Nanobody variants against nucleoid-associated protein JO146_09160

Target, possibly one domain of the full protein: MMNQAHLLAQFKKMQAEMQKAQEELANTVVSGTAAGGAVTVEVTCDQRVKRVHIGKDAVDPDDVETLEDLITVAVNDALGKANEASQKRMGSVTGGMKLPGLM
Starting nanobody (VHH), 118 residues: EVQLVESGGGLVQPGGSLRLSCAASGYTSNILNTGWYRQAPGKGREFVAAILRSGTTLYADSVKGRFTISRDNSKNTVYLQMNSLRAEDTAVYYCAATVPRPYMRLYWGQGTQVTVSS

The two are predicted to dock like this:
């Protein structure tokens, strides 16, 4: 059983590592794509959109609905990758510590 | 998502008292712990106190016996009662909450200024 001094030290260590990991994720960019890269969306791993790139081949003024669908696919692809990266990074913070009183 | 709003800061004389509040909104039922941190000008942010879901409290050595953290679950609010205040307690005080799902996240409030001065 962990005493109060060890619990405090483990709590502070976990909080510091979480903050560091969250700052890293906010500065980490992943990309999602649709139609082989005709639409590409870049997001940070804390789920902020940085850029949308639309290739001219994806633009048809007579078919805006297809472009909307491609953007939706690329956004969801980017967000899925960001979520996976975040889960992996935050899992490594908690997976290396024995923290029964903090969870 | 969780949002945290601190209140209760102000100007107080040495030896005086203040009570800080950290009101949480959003998906608050999943909060694992809530804590207080402070940052004085030109210094790094330092841990002050935390209350875990279990009710266990943790304190920095510099505040033990003077500060008390408590929680009112019916109001989704965590309090920091600060007694016997000293000039070195002057800082911006932040609350932070740890939420486990969908993955472990740390949320911060905007901070409240505490100034201890004659």
């Amino acid at each position: 059983m962990m005493n109060q001094a060890h619990l405090l030290a483990q709590f502070k260590k976990m909080q510091a590592e979480m903050q560091k990991a969250q700052e890293e994720l906010a500065n980490t960019v992943v990309s999602g794509t649709a139609a082989g890269g005709a639409v590409t969306v870049e997001v940070t791993c804390d789920q902020r959109v940085k850029r949308v790139h639309i290739g001219k081949d994806a633009v048809d003024p007579d078919d805006v609905e297809t472009l909307e669908d491609l953007i939706t696919v690329a956004v969801n692809d980017a967000l899925g990758k960001a979520n996976e990266a975040s889960q992996k990074r935050m899992g490594s913070v908690t997976g290396g510590m024995k923290l029964p009183g903090l969870m | 998502e969780v949002q945290l709003v601190e209140s209760g800061g102000g100007l107080v004389q040495p030896g005086g008292s203040l009570r800080l509040s950290c009101a949480a909104s959003g998906y608050t039922s999943n909060i694992l712990n809530t804590g207080w941190y402070r940052q004085a000008p030109g210094k790094g942010r330092e841990f002050v106190a935390a209350i875990l879901r279990s009710g266990t409290t943790l304190y920095a050595d510099s505040v033990k016996g003077r500060f008390t953290i408590s929680r009112d679950n019916s109001k989704n609010t965590v309090y920091l009662q600060m007694n016997s205040l000293r000039a070195e307690d002057t800082a911006v005080y932040y609350c932070a909450a740890t939420v486990p799902r969908p993955y472990m996240r740390l949320y911060w409030g905007q901070g409240t200024q505490v100034t201890v001065s004659s």

The target is nucleoid-associated protein JO146_09160; proteins of this kind associate with bacterial DNA. All structures and outcomes here are computed, with a model's interface score standing in for any laboratory test of binding. Residues are counted sequentially along each chain shown, so the nanobody numbers follow no antibody scheme.

The modelled site is mostly helical. One helical stretch of the target offers greasy side chains (L7, L8, F11, M14, M18) interleaved with polar ones (Q15, Q19, Q22). A second brings N83, S86, Q87, M90 and T94, and a loop adds P100, G101, L102 and M103. In the starting model, the binder's L58, A50, L52, N33 and F47 gather around the target's F11, with L52 also reaching L102 and L32 resting on M103. From CDR3, T98 hydrogen-bonds to Q15 and packs against M18, Y103 covers S86, Q87 and M90, and M104 sits on M18 and T94. The backbone of L106 hydrogen-bonds to Q22, while framework W108 hydrogen-bonds to Q19.

Each variant below is built on the running best at that moment and compared with it. A swap is kept only if predicted binding improves.

Variant 1. The first swap is P102Q, in the binder's CDR3. It strongly underperforms in silico, so the start remains the running best. P102 makes only marginal contact with the target's Q87. With Q102, the model no longer settles on a trustworthy placement of the nanobody, so there are no new contacts to interpret. Losing proline's rigidity may unsettle the loop, though the contacts cannot confirm it.

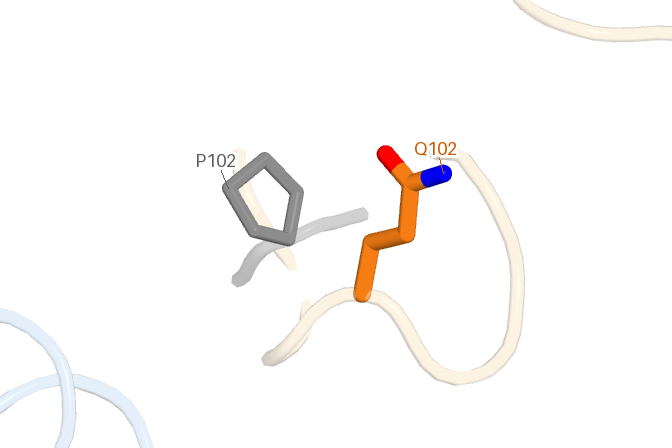
P102Q in close-up, old side chain gray and new one orange, with no target residue near enough to be drawn in blue. These views use one predicted model apiece and draw its polar contacts as dashes; the discussion ignores those that don't recur across predictions.

Variant 2. Next comes L106Y, also in CDR3. The modelled interface deteriorates badly, and the running best is unchanged. L106 uses its backbone to hydrogen-bond to the target's Q22, among other glutamines and M18. The Y106 model gives no dependable pose, so the fate of that bond is unknown. A plausible reason is size: tyrosine is much bulkier than leucine and may not fit here.

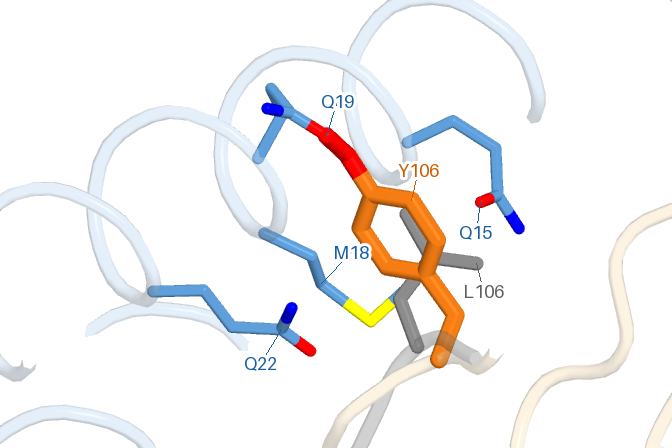
L106Y in close-up, with target residues Q15, M18, Q19 and Q22.

Variant 3. The swap is P100Y, near the start of CDR3. Predicted binding is improved, and Y100 is carried forward in the new running best. Neither P100 nor Y100 makes a lasting contact with the target, so the contacts do not explain the gain. Any benefit is probably indirect, perhaps through the loop's own shape, since tyrosine lacks proline's backbone constraint.

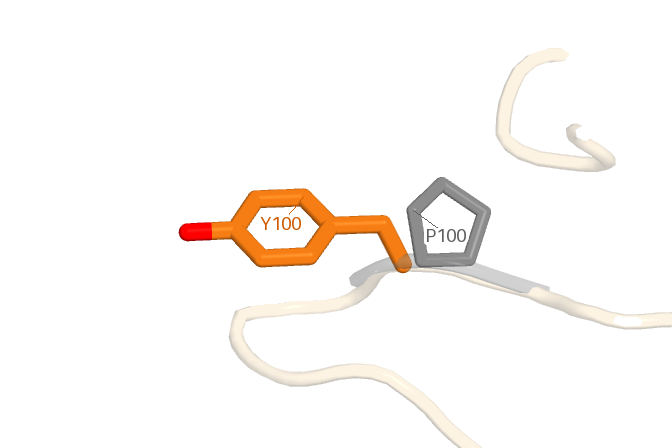
P100Y in close-up, with no target residue near enough to be drawn.

Variant 4. Y103F removes one hydroxyl group from a CDR3 side chain and leaves its aromatic ring in place. Predicted binding is essentially unchanged, so Y103 stays. Both residues pack against the target's S86, Q87 and M90. The likely reading is that the ring does the work here and the hydroxyl adds little.

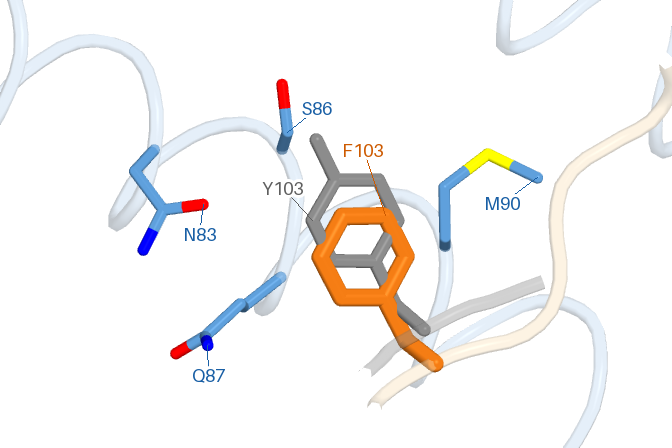
Y103F in close-up, with target residues N83, S86, Q87 and M90.

Variant 5. P102Q returns, this time in a binder that carries Y100. Now it outperforms the running best in silico, and Q102 is kept. P102 has no steady partner in this background, whereas Q102 lightly touches the target's N83 and Q87. A polar side chain suits these polar neighbors, which may contribute to the gain. The same swap did badly beside P100, so its predicted value depends on the rest of the binder.

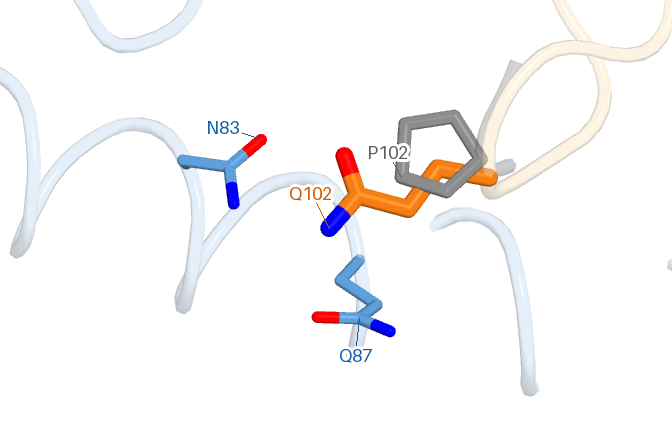
P102Q in close-up on the Y100 background, with target residues N83 and Q87.

Variant 6. Y103F is tried again, now alongside Y100 and Q102. There is no meaningful predicted gain or loss, and the running best keeps Y103. F103 covers the same S86, Q87 and M90 patch on the target as tyrosine does. The new neighbor at 102 does not appear to make the hydroxyl any more important.

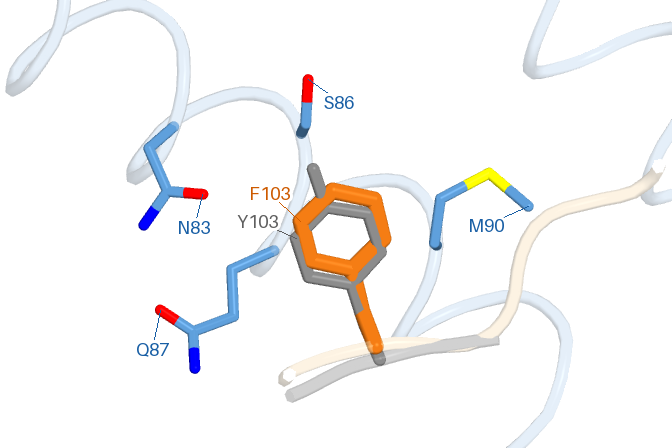
Y103F in close-up on the Y100 and Q102 background, with target residues N83, S86, Q87 and M90.

Variant 7. L52W puts a large aromatic side chain into CDR2. It is expected to reduce affinity sharply, and L52 remains. That leucine packs between the target's F11 and L102, linking the helix to the loop. With W52 the model cannot place the binder convincingly. Tryptophan is greasy enough for this setting, so excess bulk is the likelier problem.

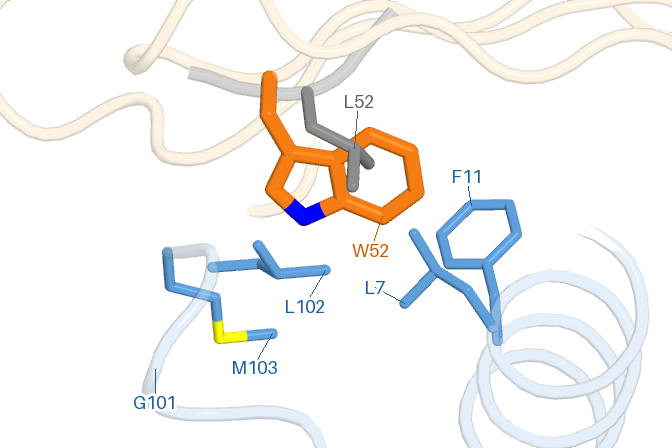
L52W in close-up, with target residues L7, F11, G101, L102 and M103.

Variant 8. M104E exchanges a greasy CDR3 side chain for a negatively charged one. A large predicted loss follows, and M104 is retained. The methionine packs on the target's M18 and T94. No reliable pose emerges for E104, so its contacts cannot be read. Burying a charge against a largely nonpolar surface is costly, which probably accounts for the result.

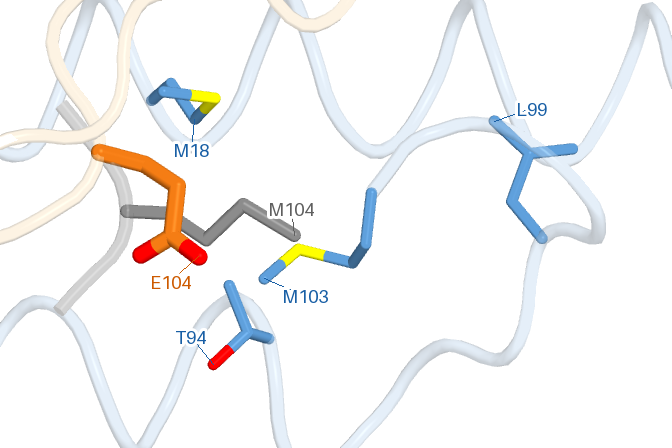
M104E in close-up, with target residues M18, T94, L99 and M103.

Variant 9. T98H enlarges a small polar residue at the base of CDR3. The swap greatly underperforms in silico, leaving T98 in the running best. This happens even though H98 keeps the hydrogen bond to the target's Q15 and the packing on M18, while adding F11 and M14. The binder's Y37 also gains packing on Q15. More contacts do not mean a better prediction here; the larger ring may strain a tight spot, but the contact list itself does not show why.

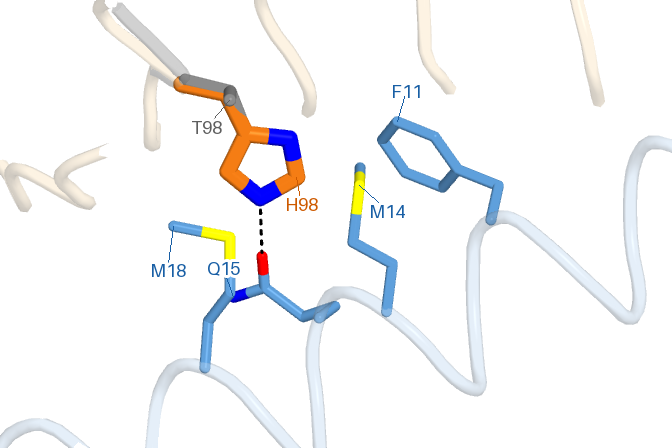
T98H in close-up, with target residues F11, M14, Q15 and M18.

Variant 10. R105Y replaces a long, positively charged CDR3 side chain with an aromatic one. Predicted affinity stays about level, so R105 is kept. Arginine only grazes the target's M18 and Q22, while Y105 packs properly on Q22. Q102 also picks up a hydrogen bond to the target's Q87. These additions bring no clear predicted benefit, and the arginine's charge does not seem essential.

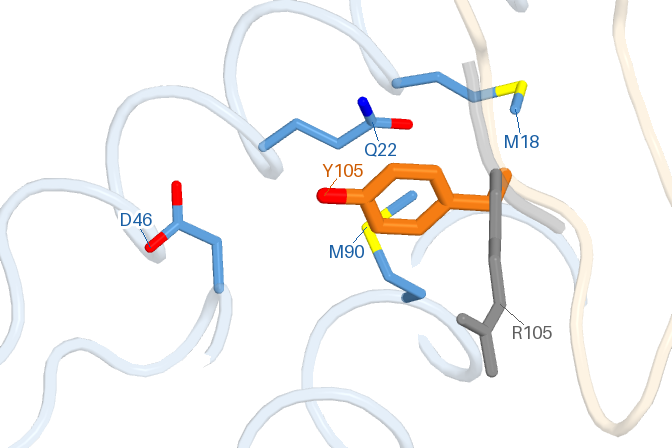
R105Y in close-up, with target residues M18, Q22, D46 and M90.

Variant 11. L32F trades one greasy CDR1 side chain for a larger, aromatic one. The modelled interface neither improves nor deteriorates appreciably, and L32 stays. Both side chains pack on the target's M103, although the binder's M104 loses its contact with M18 in the new model. A nonpolar residue of either shape seems to serve at this edge of the site.

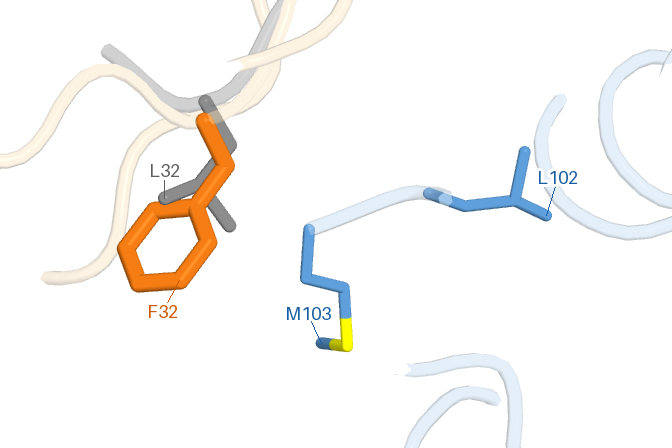
L32F in close-up, with target residues L102 and M103.

Variant 12. L58I, in CDR2, keeps the same atoms but moves the side chain's branch closer to the backbone. Predicted binding is reduced, and the running best retains L58. I58 still packs on the target's L7, L8 and F11, and Y37 even gains packing on Q15. The listed contacts therefore leave the loss unexplained; a slightly poorer fit of the branched side chain is one possibility.

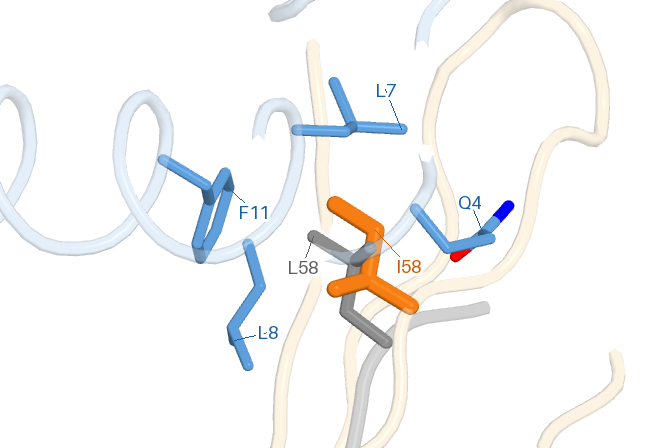
L58I in close-up, with target residues Q4, L7, L8 and F11.

Variant 13. T98P returns to the base of CDR3 with a rigid, nonpolar residue. It is predicted to weaken binding severely, so T98 survives again. P98 still packs on the target's M18 but loses the hydrogen bond to Q15, which proline's side chain cannot make. Elsewhere, N33 gains packing on L102 and R53 forms a backbone-to-backbone hydrogen bond with G101, while L32 lets go of M103. The lost polar contact probably matters, and these gains do not make up for it.

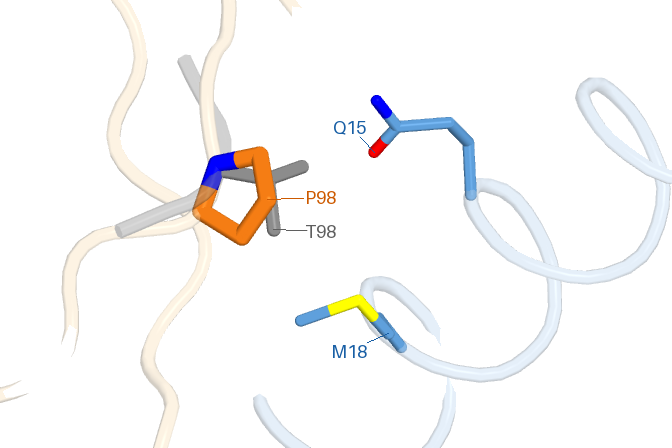
T98P in close-up, with target residues Q15 and M18.

Variant 14. Y103S strips the aromatic ring from the CDR3 position where phenylalanine was tried earlier. The result is a plain predicted loss, and Y103 remains. Tyrosine's packing on the target's S86, Q87 and M90 shrinks to faint contact with M90. Serine is simply too small to cover this patch, which agrees with the idea that the ring, rather than the hydroxyl, is what counts.

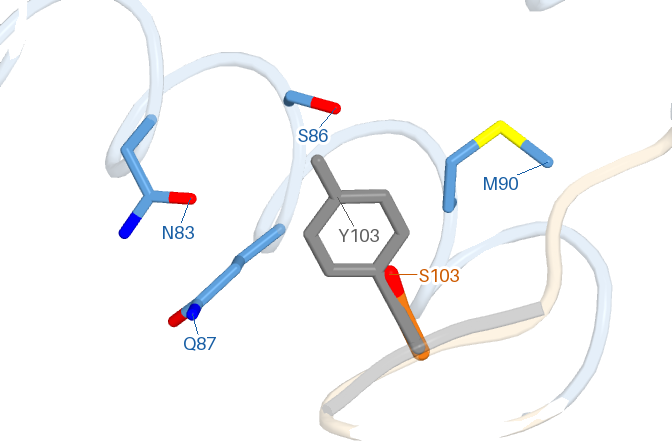
Y103S in close-up, with target residues N83, S86, Q87 and M90.

Variant 15. N33S shortens a polar CDR1 side chain. It is expected to enhance affinity, and S33 joins Y100 and Q102 in the new running best. In the preceding model N33 packs on the target's F11 and hydrogen-bonds to Q15; S33 keeps only the F11 contact. Around it, L32 gains packing on L102, L52 gains G101, and S54 forms a backbone-to-backbone hydrogen bond with G101, though M104 gives up M18. The smaller side chain may let the binder sit better against the target's loop.

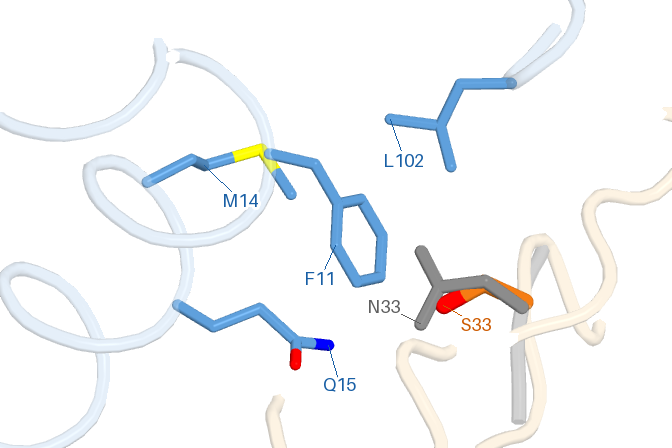
N33S in close-up, with target residues F11, M14, Q15 and L102.

Variant 16. T98S removes just a methyl group and keeps the hydroxyl. It underperforms the running best in silico, so T98 holds its place. S98 still hydrogen-bonds to the target's Q15 but no longer packs on M18. S33 gains a hydrogen bond to Q15 and M104 regains M18, while Y37 loses its hydrogen bond to Q15 and L106 its packing there. The missing methyl is a reasonable suspect, although several contacts shift at once.

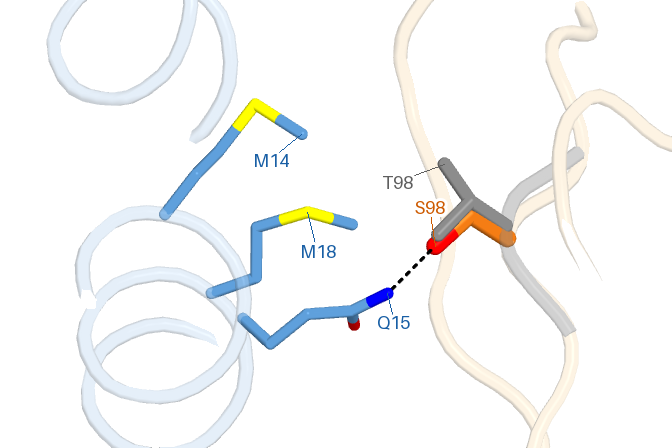
T98S in close-up, with target residues M14, Q15 and M18.

Variant 17. Y103F is tested once more, now with S33 also present. Predicted binding is again unchanged, and Y103 stays in the running best. F103 holds the same contacts with the target's S86, Q87 and M90, and Q102 gains a hydrogen bond to N83. As in the earlier backgrounds, removing the hydroxyl appears to cost nothing noticeable.

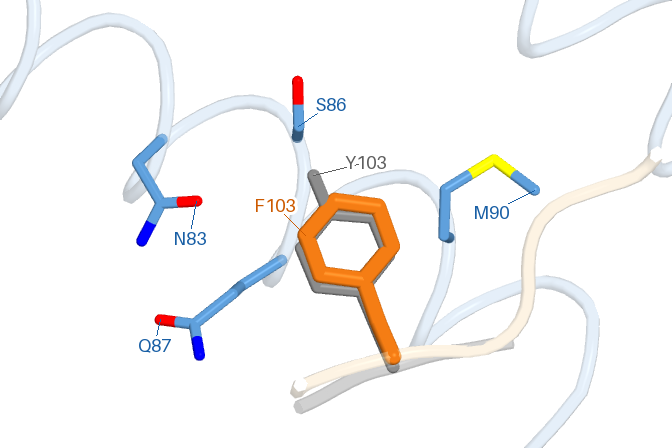
Y103F in close-up on the Y100, Q102 and S33 background, with target residues N83, S86, Q87 and M90.

The overall best design carries three swaps, P100Y, P102Q and N33S, and its modelled interface is far better than that of the start.

Final nanobody: EVQLVESGGGLVQPGGSLRLSCAASGYTSNILSTGWYRQAPGKGREFVAAILRSGTTLYADSVKGRFTISRDNSKNTVYLQMNSLRAEDTAVYYCAATVYRQYMRLYWGQGTQVTVSS

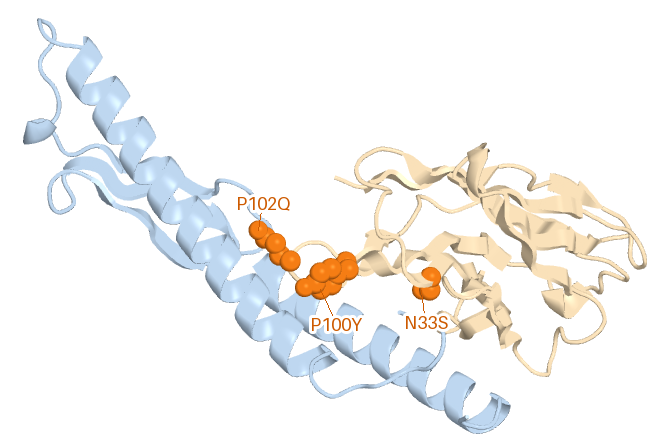
The whole final complex, target pale blue and binder pale orange, with the side chains that differ from the start as orange spheres.

What does this target want from a binder? The predictions favor a greasy surface over the target's F11 and its neighbors, supplied in the final model by L52, L58, A50 and F47, with S33 fitting closely beside them. Leucine is the best choice tried at both 52 and 58: tryptophan at 52 is strongly disfavored, and even isoleucine at 58 is a step down. Position 32 accepts leucine or phenylalanine, and S54 adds hydrogen bonds to G101 in the target's loop.

In CDR3, position 98 is exacting. Threonine combines a hydrogen bond to Q15 with packing on M18, and serine, proline and histidine all do worse; histidine shows that keeping both contacts is not enough. Position 103 needs an aromatic ring over S86, Q87 and M90, with or without the hydroxyl. Position 104 favors a nonpolar side chain over a negative charge, and leucine is preferred to tyrosine at 106, whose backbone bonds to Q22. Position 105 looks tolerant.

Q102 can meet the polar pair N83 and Q87, but its swap helped only after Y100 was in place, and why Y100 helps remains unclear. The predictions advise against added bulk at 52, 98 and 106, charge at 104, and judging a swap by its number of contacts alone. They also favor retesting a failed swap once its surroundings change. Whether any of these nanobodies truly binds is still unknown.